The target is a helix-turn-helix transcriptional regulator from Pedobacter: MKIGFILKELRSLKGATQQKIADILNVERSTYCKWETDKITVDVKRLQEIANIYGLDLEYMGRCVEAQKIISKNDVTRFILMAESKAKV

Starting antibody Fv (its residues marked VH or VL, numbered sequentially along each chain): VH: QVQLVQSGAEVKKPGASVKVSCKASGYTFTYAFIVWVRQAPGQGLEWMGDLFPGNGKAFYSENFKGRVTMTRDTSTSTVYMELSSLRSEDTAVYYCAREIVLNPERTHWGQGTLVTVSS VL: DIQMTQSPSSLSASVGDRVTITCQASQDIGNLLSWYQQKPGKAPKLLIYYTDYLKDGVPSRFSGSGSGQDYTLTISSLQPEDFATYYCLQDSLESWTFGQGTKLEIK

In silico complex, binder last:
Amino acid sequence: MKIGFILKELRSLKGATQQKIADILNVERSTYCKWETDKITVDVKRLQEIANIYGLDLEYMGRCVEAQKIISKNDVTRFILMAESKAKV
Amino acid sequence: QVQLVQSGAEVKKPGASVKVSCKASGYTFTYAFIVWVRQAPGQGLEWMGDLFPGNGKAFYSENFKGRVTMTRDTSTSTVYMELSSLRSEDTAVYYCAREIVLNPERTHWGQGTLVTVSS
Amino acid sequence: DIQMTQSPSSLSASVGDRVTITCQASQDIGNLLSWYQQKPGKAPKLLIYYTDYLKDGVPSRFSGSGSGQDYTLTISSLQPEDFATYYCLQDSLESWTFGQGTKLEIK
Repeated sequence: MKIGFILKELRSLKGATQQKIADILNVERSTYCKWETDKITVDVKRLQEIANIYGLDLEYMGRCVEAQKIISKNDVTRFILMAESKAKV
Repeated sequence: QVQLVQSGAEVKKPGASVKVSCKASGYTFTYAFIVWVRQAPGQGLEWMGDLFPGNGKAFYSENFKGRVTMTRDTSTSTVYMELSSLRSEDTAVYYCAREIVLNPERTHWGQGTLVTVSS
Repeated sequence: DIQMTQSPSSLSASVGDRVTITCQASQDIGNLLSWYQQKPGKAPKLLIYYTDYLKDGVPSRFSGSGSGQDYTLTISSLQPEDFATYYCLQDSLESWTFGQGTKLEIK
């Protein structure tokens, strides 16, 4: 399951550095970088924490992953932007 | 519905500290950033920093770093902003706001807390 | 850090006028730009986010545009209730930076 592109797009869309996200999560920047490049697997607890930074939940993250299988990378970016985030509010 | 209710107005002397509370309700407290913004009389809006209530991690504007501390209490769904070494220039209305990072249209603001610093 | 320069600092206009307020960022901010309206004694109200997305319930006479470093708020036909101070906000996850504000006075 590839999540790294989704993590990178979320961060880039909100104008954040990898260091900022790593600081929020209290992890090393190199660890976060490996998650973004799919070099290591993000565990479910960490994925939930990352989603919560953006106001998303694991259900929505799963929808982004499934969308990647069907649509182009540019379309995934639009899908993320149109996320409405209704699940958290 | 989402509400942010702030503590009441404060009058302080130079050199003192003030701690403003912001009690959140109507949403999952751990899911959104709480941002602190102040506005001096007749002046513009100034970002002070923010806090992620999910783990209590806070980030501060360089203009306030060293004088500001932000904390939270998950049992009461409350965020606190403490500003130390107060000066007359710190007289302002202090706001908390909830931000949903991917959905800024759902941002909600507290009612504001006037802090007056005078001798 | 990012600076936001807002113009004009004040503006007088008549009901029905078209009003334009601009913000310039010190660097490319990737459309992470919001517009707020604030009336005396009230908390700021969000009008527009991500450059040109109108918040639900905001009248369609408000619109936003821009990219890179240059952003614009337009009110197409000014109404009496639009008397307020307007702020742009660069609202990245790294930090927030407000413009200094534009006080709009209606004659």

All structures and binding outcomes here are computed predictions, not measurements.

Problem 1. What follows from swapping VH phenylalanine 29 to serine and VH tyrosine 31 to asparagine, both in CDR-H1?

Solution. Predicted affinity rises, and this candidate becomes the current lead. VH Tyr31 lay against target Asn52 and Lys88; the smaller asparagine keeps Asn52 and trades Lys88 for Gly55. VH position 29 has no stable contact before or after, so the fit beside Gly55 is a plausible cause, though neither swap is tested alone.

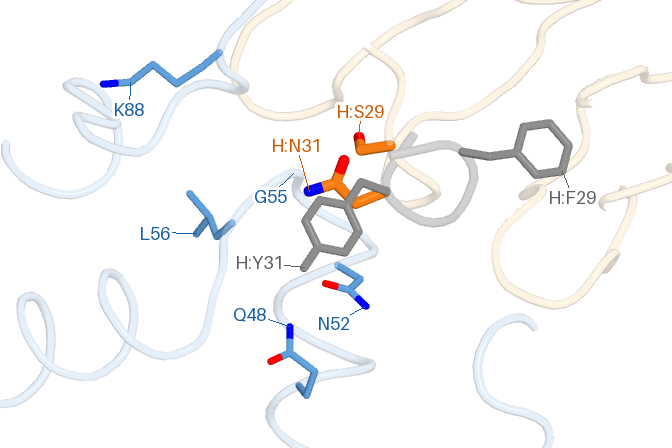
VH tyrosine 31 to asparagine and phenylalanine 29 to serine, old side chains gray and new ones orange, with target Asn52, Gly55 and Lys88 in blue. In every panel, a dashed line is a polar contact in that particular model; a bond that most other predictions lack is treated as absent in the text.

Problem 2. How does the lead respond to VH tyrosine 27 to valine (CDR-H1), VH proline 104 to alanine (CDR-H3) and VL glutamate 94 to glycine (CDR-L3)?

Solution. The candidate is predicted to bind far worse. VL Glu94 hydrogen-bonded to target Thr17 and, through its backbone, to Lys20; glycine keeps none of this. VH Val27 only grazes target Val89, where tyrosine rested, and VH position 104 stays out of contact. Losing the polar anchor probably contributes.

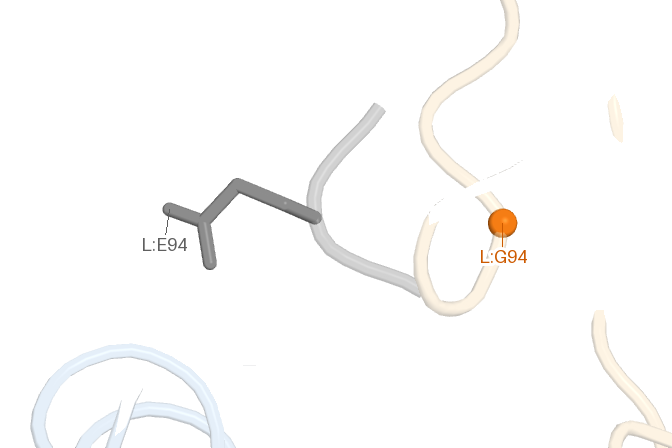
VL glutamate 94 to glycine, with the old binder laid onto the new pose and no target residue near enough to draw.

Problem 3. Take VH glycine 54 to methionine in CDR-H2, with VH glutamate 99 to tyrosine, asparagine 103 to serine and arginine 106 to asparagine in CDR-H3. What is the effect?

Solution. The predicted effect is positive, and all four swaps are carried forward. VH Met54 reaches target Glu49 and Asn52, covering surface that glycine could not. VH Tyr99 has no lasting contact, VH Ser103 remains peripheral, and VH Asn106 gives up arginine's hydrogen bond to the target Ala87 backbone. The added packing may help, but the credit belongs to the group.

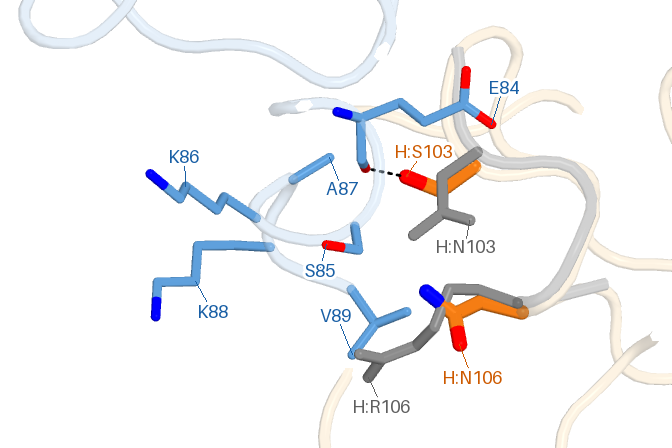
VH asparagine 103 to serine and arginine 106 to asparagine, with target Glu84 through Val89.

Problem 4. What comes of VH leucine 102 to methionine and serine 103 to aspartate (CDR-H3), plus VL leucine 93 to threonine (CDR-L3)?

Solution. The set is predicted to be neutral, so the lead stands. VH Met102 keeps leucine's contacts with target Leu10, Lys14, Tyr54 and Leu56, as suits another flexible hydrophobic residue. VL Thr93 retains the backbone bond to target Lys14 and exchanges contact with Ile53 and Tyr54 for further hydrogen bonding. VH Asp103 finds no partner. Gains and losses appear to balance.

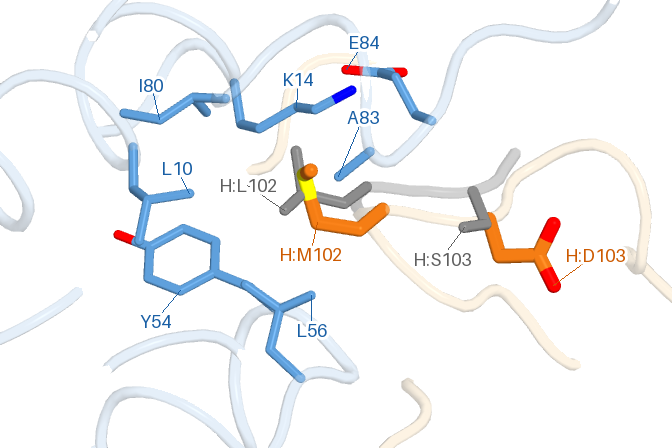
VH leucine 102 to methionine and serine 103 to aspartate, with target Leu10, Lys14, Tyr54 and Leu56.

Problem 5. Where do VH tyrosine 27 to isoleucine and phenylalanine 33 to isoleucine (CDR-H1), with VL glutamate 94 to tyrosine, place a candidate?

Solution. It scores far below the current lead. VH Ile27 loses target Val89, and VH Ile33 merely brushes Ile53, where phenylalanine covered both Ile24 and Ile53. VH Phe52 also leaves target Asn52 and Ile53. VL Tyr94 still hydrogen-bonds to target Thr17, but no longer to its backbone. Both the aromatic packing and the polar anchor seem to suffer.

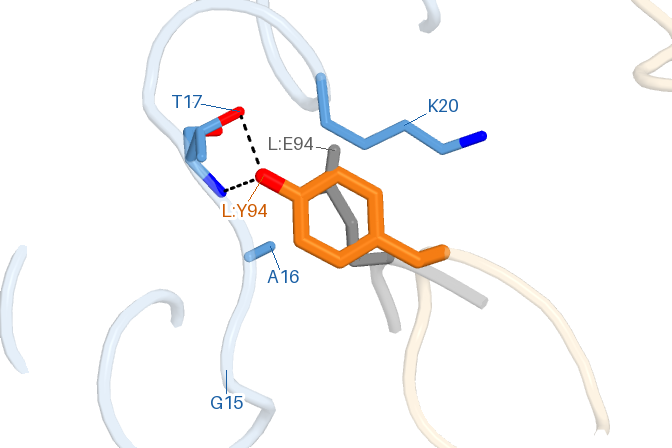
VL glutamate 94 to tyrosine, with target Ala16, Thr17 and Lys20.

Problem 6. Consider VH serine 29 to leucine, VH asparagine 31 to histidine and, in CDR-L1, VL leucine 32 to histidine. What happens?

Solution. Predicted affinity falls sharply. VH Leu29 makes no stable contact, and VH His31 loses target Gly55. VL His32 replaces packing against target Leu13 with a hydrogen bond to its backbone. Elsewhere, the backbone bonds from VH Leu102 to target Tyr54 and from VL Leu93 to target Lys14 both disappear, suggesting that the central loops sit less well.

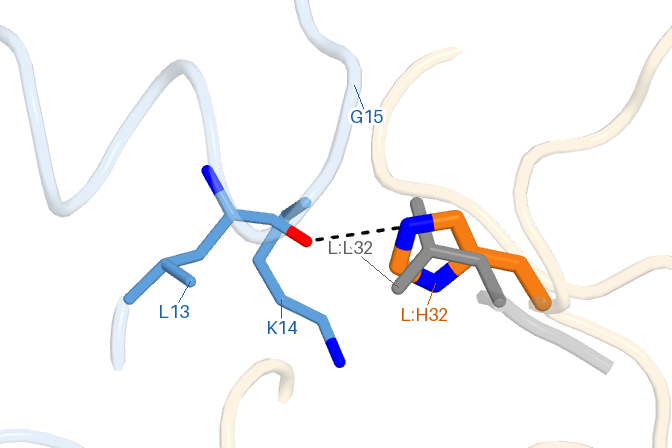
VL leucine 32 to histidine, with target Leu13, Lys14 and Gly15.

Problem 7. How does VH tyrosine 27 to histidine fare alongside VH phenylalanine 59 to lysine in CDR-H2?

Solution. The pair is predicted to be strongly deleterious. VH Phe59 lay across a target helix at Lys20, Asp23 and Ile24. Lysine lacks that broad face, carries the same charge as Lys20 and scarcely reaches it. VH His27 also loses target Val89, so either swap could be responsible.

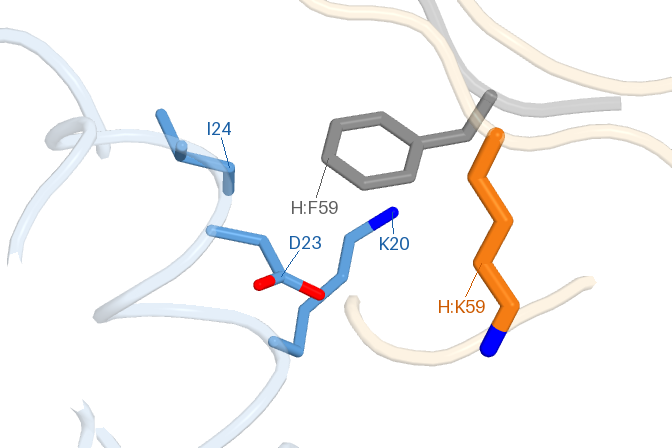
VH phenylalanine 59 to lysine, with target Lys20, Asp23 and Ile24.

Problem 8. What results from VH proline 53 to alanine (CDR-H2), VL asparagine 31 to isoleucine (CDR-L1) and VL tyrosine 53 to asparagine (CDR-L2)?

Solution. This candidate is predicted to bind better and becomes the current lead. Where asparagine had no steady partner, VL Ile31 meets target Leu13 and Leu81, a natural hydrophobic match. The other swapped residues stay out of contact, while VH Tyr99 gains a hydrogen bond to target Lys14. The isoleucine offers the most direct explanation, although its effect is not isolated.

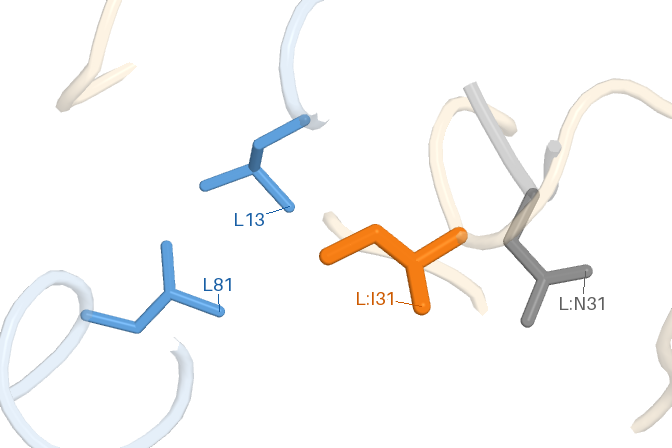
VL asparagine 31 to isoleucine, with target Leu13 and Leu81.

Problem 9. Combine VH asparagine 31 to serine, VH phenylalanine 59 to aspartate and VL serine 92 to aspartate (CDR-L3). How does this compare?

Solution. The predicted effect is strongly negative. VH Asp59 forms a salt bridge with target Lys20, but that apparently cannot replace the ring's packing along the helix. VH Ser31 also loses target Gly55, and VL Asp92 only skims Gly15, so the cost may be shared.

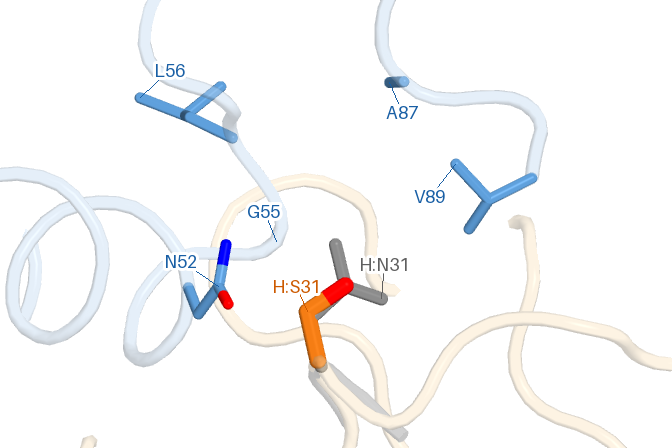
VH asparagine 31 to serine, with target Asn52 and Gly55.

Problem 10. What is expected from VH serine 29 to arginine, VH arginine 98 to lysine (CDR-H3), VH leucine 102 to phenylalanine and VL leucine 93 to phenylalanine?

Solution. Predicted affinity holds about level, and the lead is kept. Both phenylalanines preserve their backbone bonds. VH Phe102 adds target Leu13 and Lys14, while VL Phe93 extends to Lys20, Ile21, Ile24 and Ile53. VH Arg29 bonds to the target Gly55 backbone, and VH Lys98 is out of contact. However, VL Ile31 and VL Leu32 lose target Leu13, so the extra bulk may partly displace existing packing.

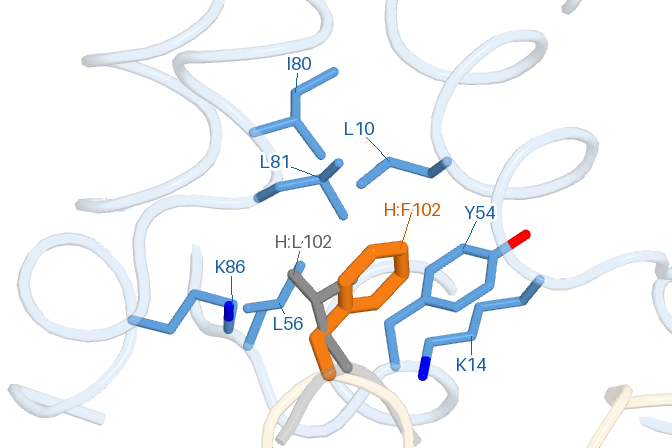
VH leucine 102 to phenylalanine, with target Leu10, Lys14, Tyr54, Leu56 and Ile80.

Problem 11. What do VH asparagine 31 to tryptophan and, in CDR-H3, VH isoleucine 100 to proline do together?

Solution. The candidate scores about the same as the lead and is not adopted. VH Trp31 keeps target Asn52 and Gly55 and adds Leu56 and Asp57. VH Pro100 sheds only glancing contacts, but nearby VH Leu102 loses target Ile80 and its backbone bond to Tyr54. Proline may constrain the loop enough to offset the tryptophan's wider reach.

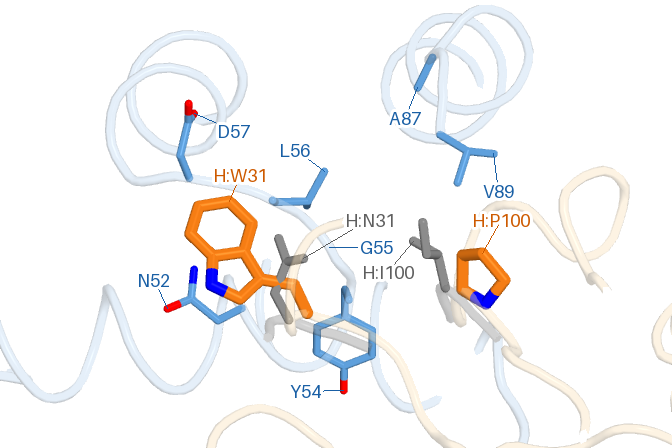
VH asparagine 31 to tryptophan and isoleucine 100 to proline, with target Asn52 and Tyr54 through Asp57.

Problem 12. Suppose the swaps are VH methionine 54 to glutamate, VH serine 103 to arginine and VL leucine 32 to asparagine. What is the outcome?

Solution. The predicted effect is neutral, leaving the lead in place. VH Glu54 loosens contact with target Asn52, while VH Arg103 reaches Glu84 and bonds to the Ala83 backbone, perhaps compensating. VL Asn32 hydrogen-bonds to target Lys14 and the Leu13 backbone, so polarity at this position is unlikely by itself to explain the fall seen with histidine.

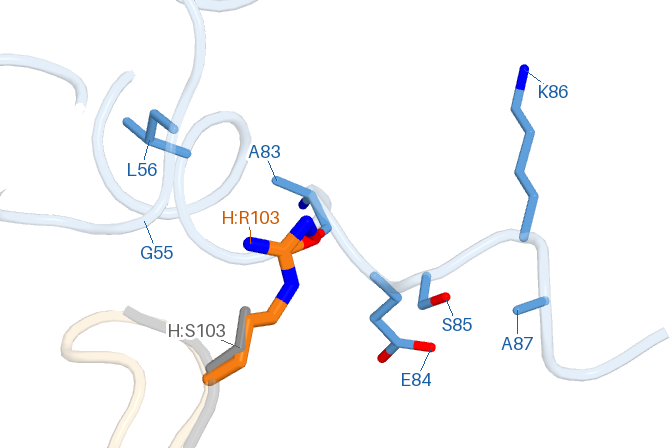
VH serine 103 to arginine, with target Ala83 through Ala87.

Problem 13. How does a candidate fare with VH tyrosine 27 to leucine, VH valine 101 to glutamate (CDR-H3), VL serine 92 to glutamine and VL glutamate 94 to tyrosine?

Solution. It is predicted to bind much worse. VH Glu101 gains a salt bridge to target Lys14 but loses Ile53, and VL Gln92 adds contact with Lys14. VL Tyr94 abandons target Thr17 to lie against Lys20 and Ile24, VH Leu27 loses Val89, and VH Leu102 leaves Leu10 and Ile80. The new charge pair seems a poor exchange for the lost bonds and hydrophobic contacts.

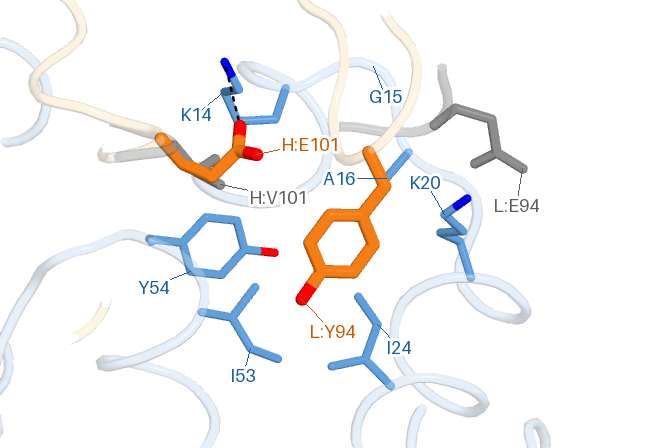
VH valine 101 to glutamate and VL glutamate 94 to tyrosine, with target Lys14, Lys20, Ile24 and Tyr54.

Problem 14. What about VH phenylalanine 59 to leucine, VH valine 101 to proline and VL tyrosine 50 to phenylalanine (CDR-L2)?

Solution. Predicted affinity falls. Each swap trims hydrophobic contact: VH Leu59 loses target Ile24, VH Pro101 loses Ile53, and VL Phe50 hardly reaches Leu81. The leucine still covers target Lys20 and Asp23, which may be why this drop is smaller than those with lysine or aspartate there.

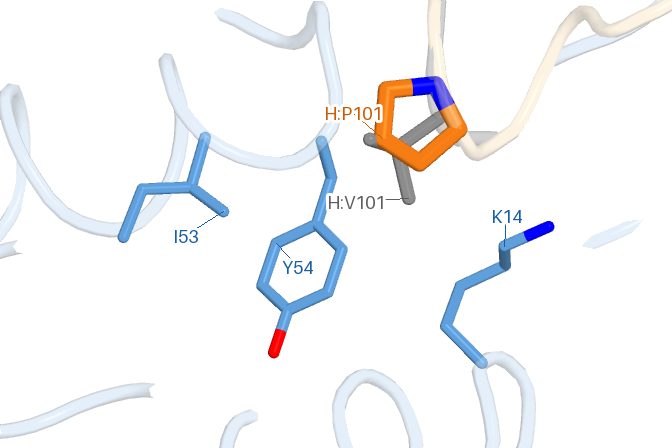
VH valine 101 to proline, with target Lys14, Ile53 and Tyr54.

Problem 15. What follows from VH threonine 28 to alanine (CDR-H1), VH phenylalanine 59 to alanine, VH leucine 102 to glutamine and VL serine 92 to aspartate?

Solution. The candidate scores far below the lead. VH Ala59 retains only a faint touch on target Lys20. VH Gln102 keeps the backbone bond to target Tyr54 and bonds to Lys14, but loses Leu10 and Ile80, while VH Tyr99 and VH Val101 lose their own bonds to Lys14. VH Ala28 and VL Asp92 alter contacts little, so lost hydrophobic packing is a likely contributor.

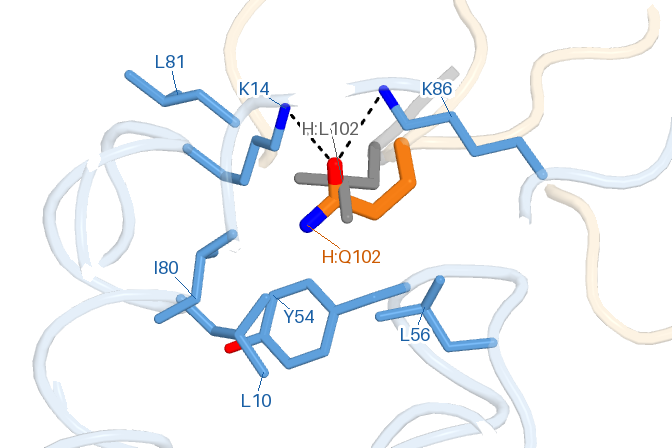
VH leucine 102 to glutamine, with target Leu10, Lys14, Tyr54 and Ile80.

The best design is candidate 8, which carries the swaps from Problems 1, 3 and 8. It is predicted to bind far better than the start, with a confidently modelled interface.

Final sequence: VH: QVQLVQSGAEVKKPGASVKVSCKASGYTSTNAFIVWVRQAPGQGLEWMGDLFAMNGKAFYSENFKGRVTMTRDTSTSTVYMELSSLRSEDTAVYYCARYIVLSPENTHWGQGTLVTVSS VL: DIQMTQSPSSLSASVGDRVTITCQASQDIGILLSWYQQKPGKAPKLLIYYTDNLKDGVPSRFSGSGSGQDYTLTISSLQPEDFATYYCLQDSLESWTFGQGTKLEIK

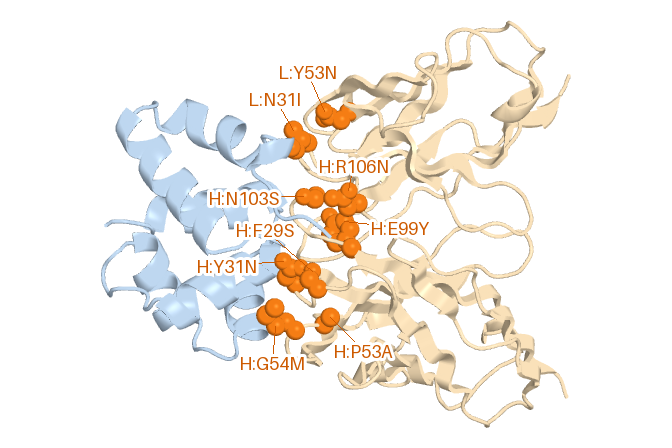
The whole final complex, with the target pale blue, the binder pale orange and side chains that differ from the start as orange spheres.

The predictions favor hydrophobic packing framed by hydrogen bonds. Aromatic rings at VH 33, 52 and 59 cover the target helices around Ile24 and Ile53. VH 101 suits valine, and VH 102 a sizeable hydrophobic side chain against target Leu10, Tyr54 and Leu56, whether leucine, methionine or phenylalanine. VL 93 tolerates varied side chains while its backbone pairs with target Lys14. Glutamate at VL 94, bonded to target Thr17, and tyrosine at VH 27, against target Val89, both look worth keeping, though neither is changed alone.

At the edges, predicted gains accompany isoleucine at VL 31, methionine at VH 54 and an asparagine at VH 31 that reaches target Gly55, always within groups of swaps. The predictions argue against shrinking or charging VH 59, giving up hydrophobic contact for a salt bridge to a target lysine, and losing the backbone pairings with target Lys14 and Tyr54 together.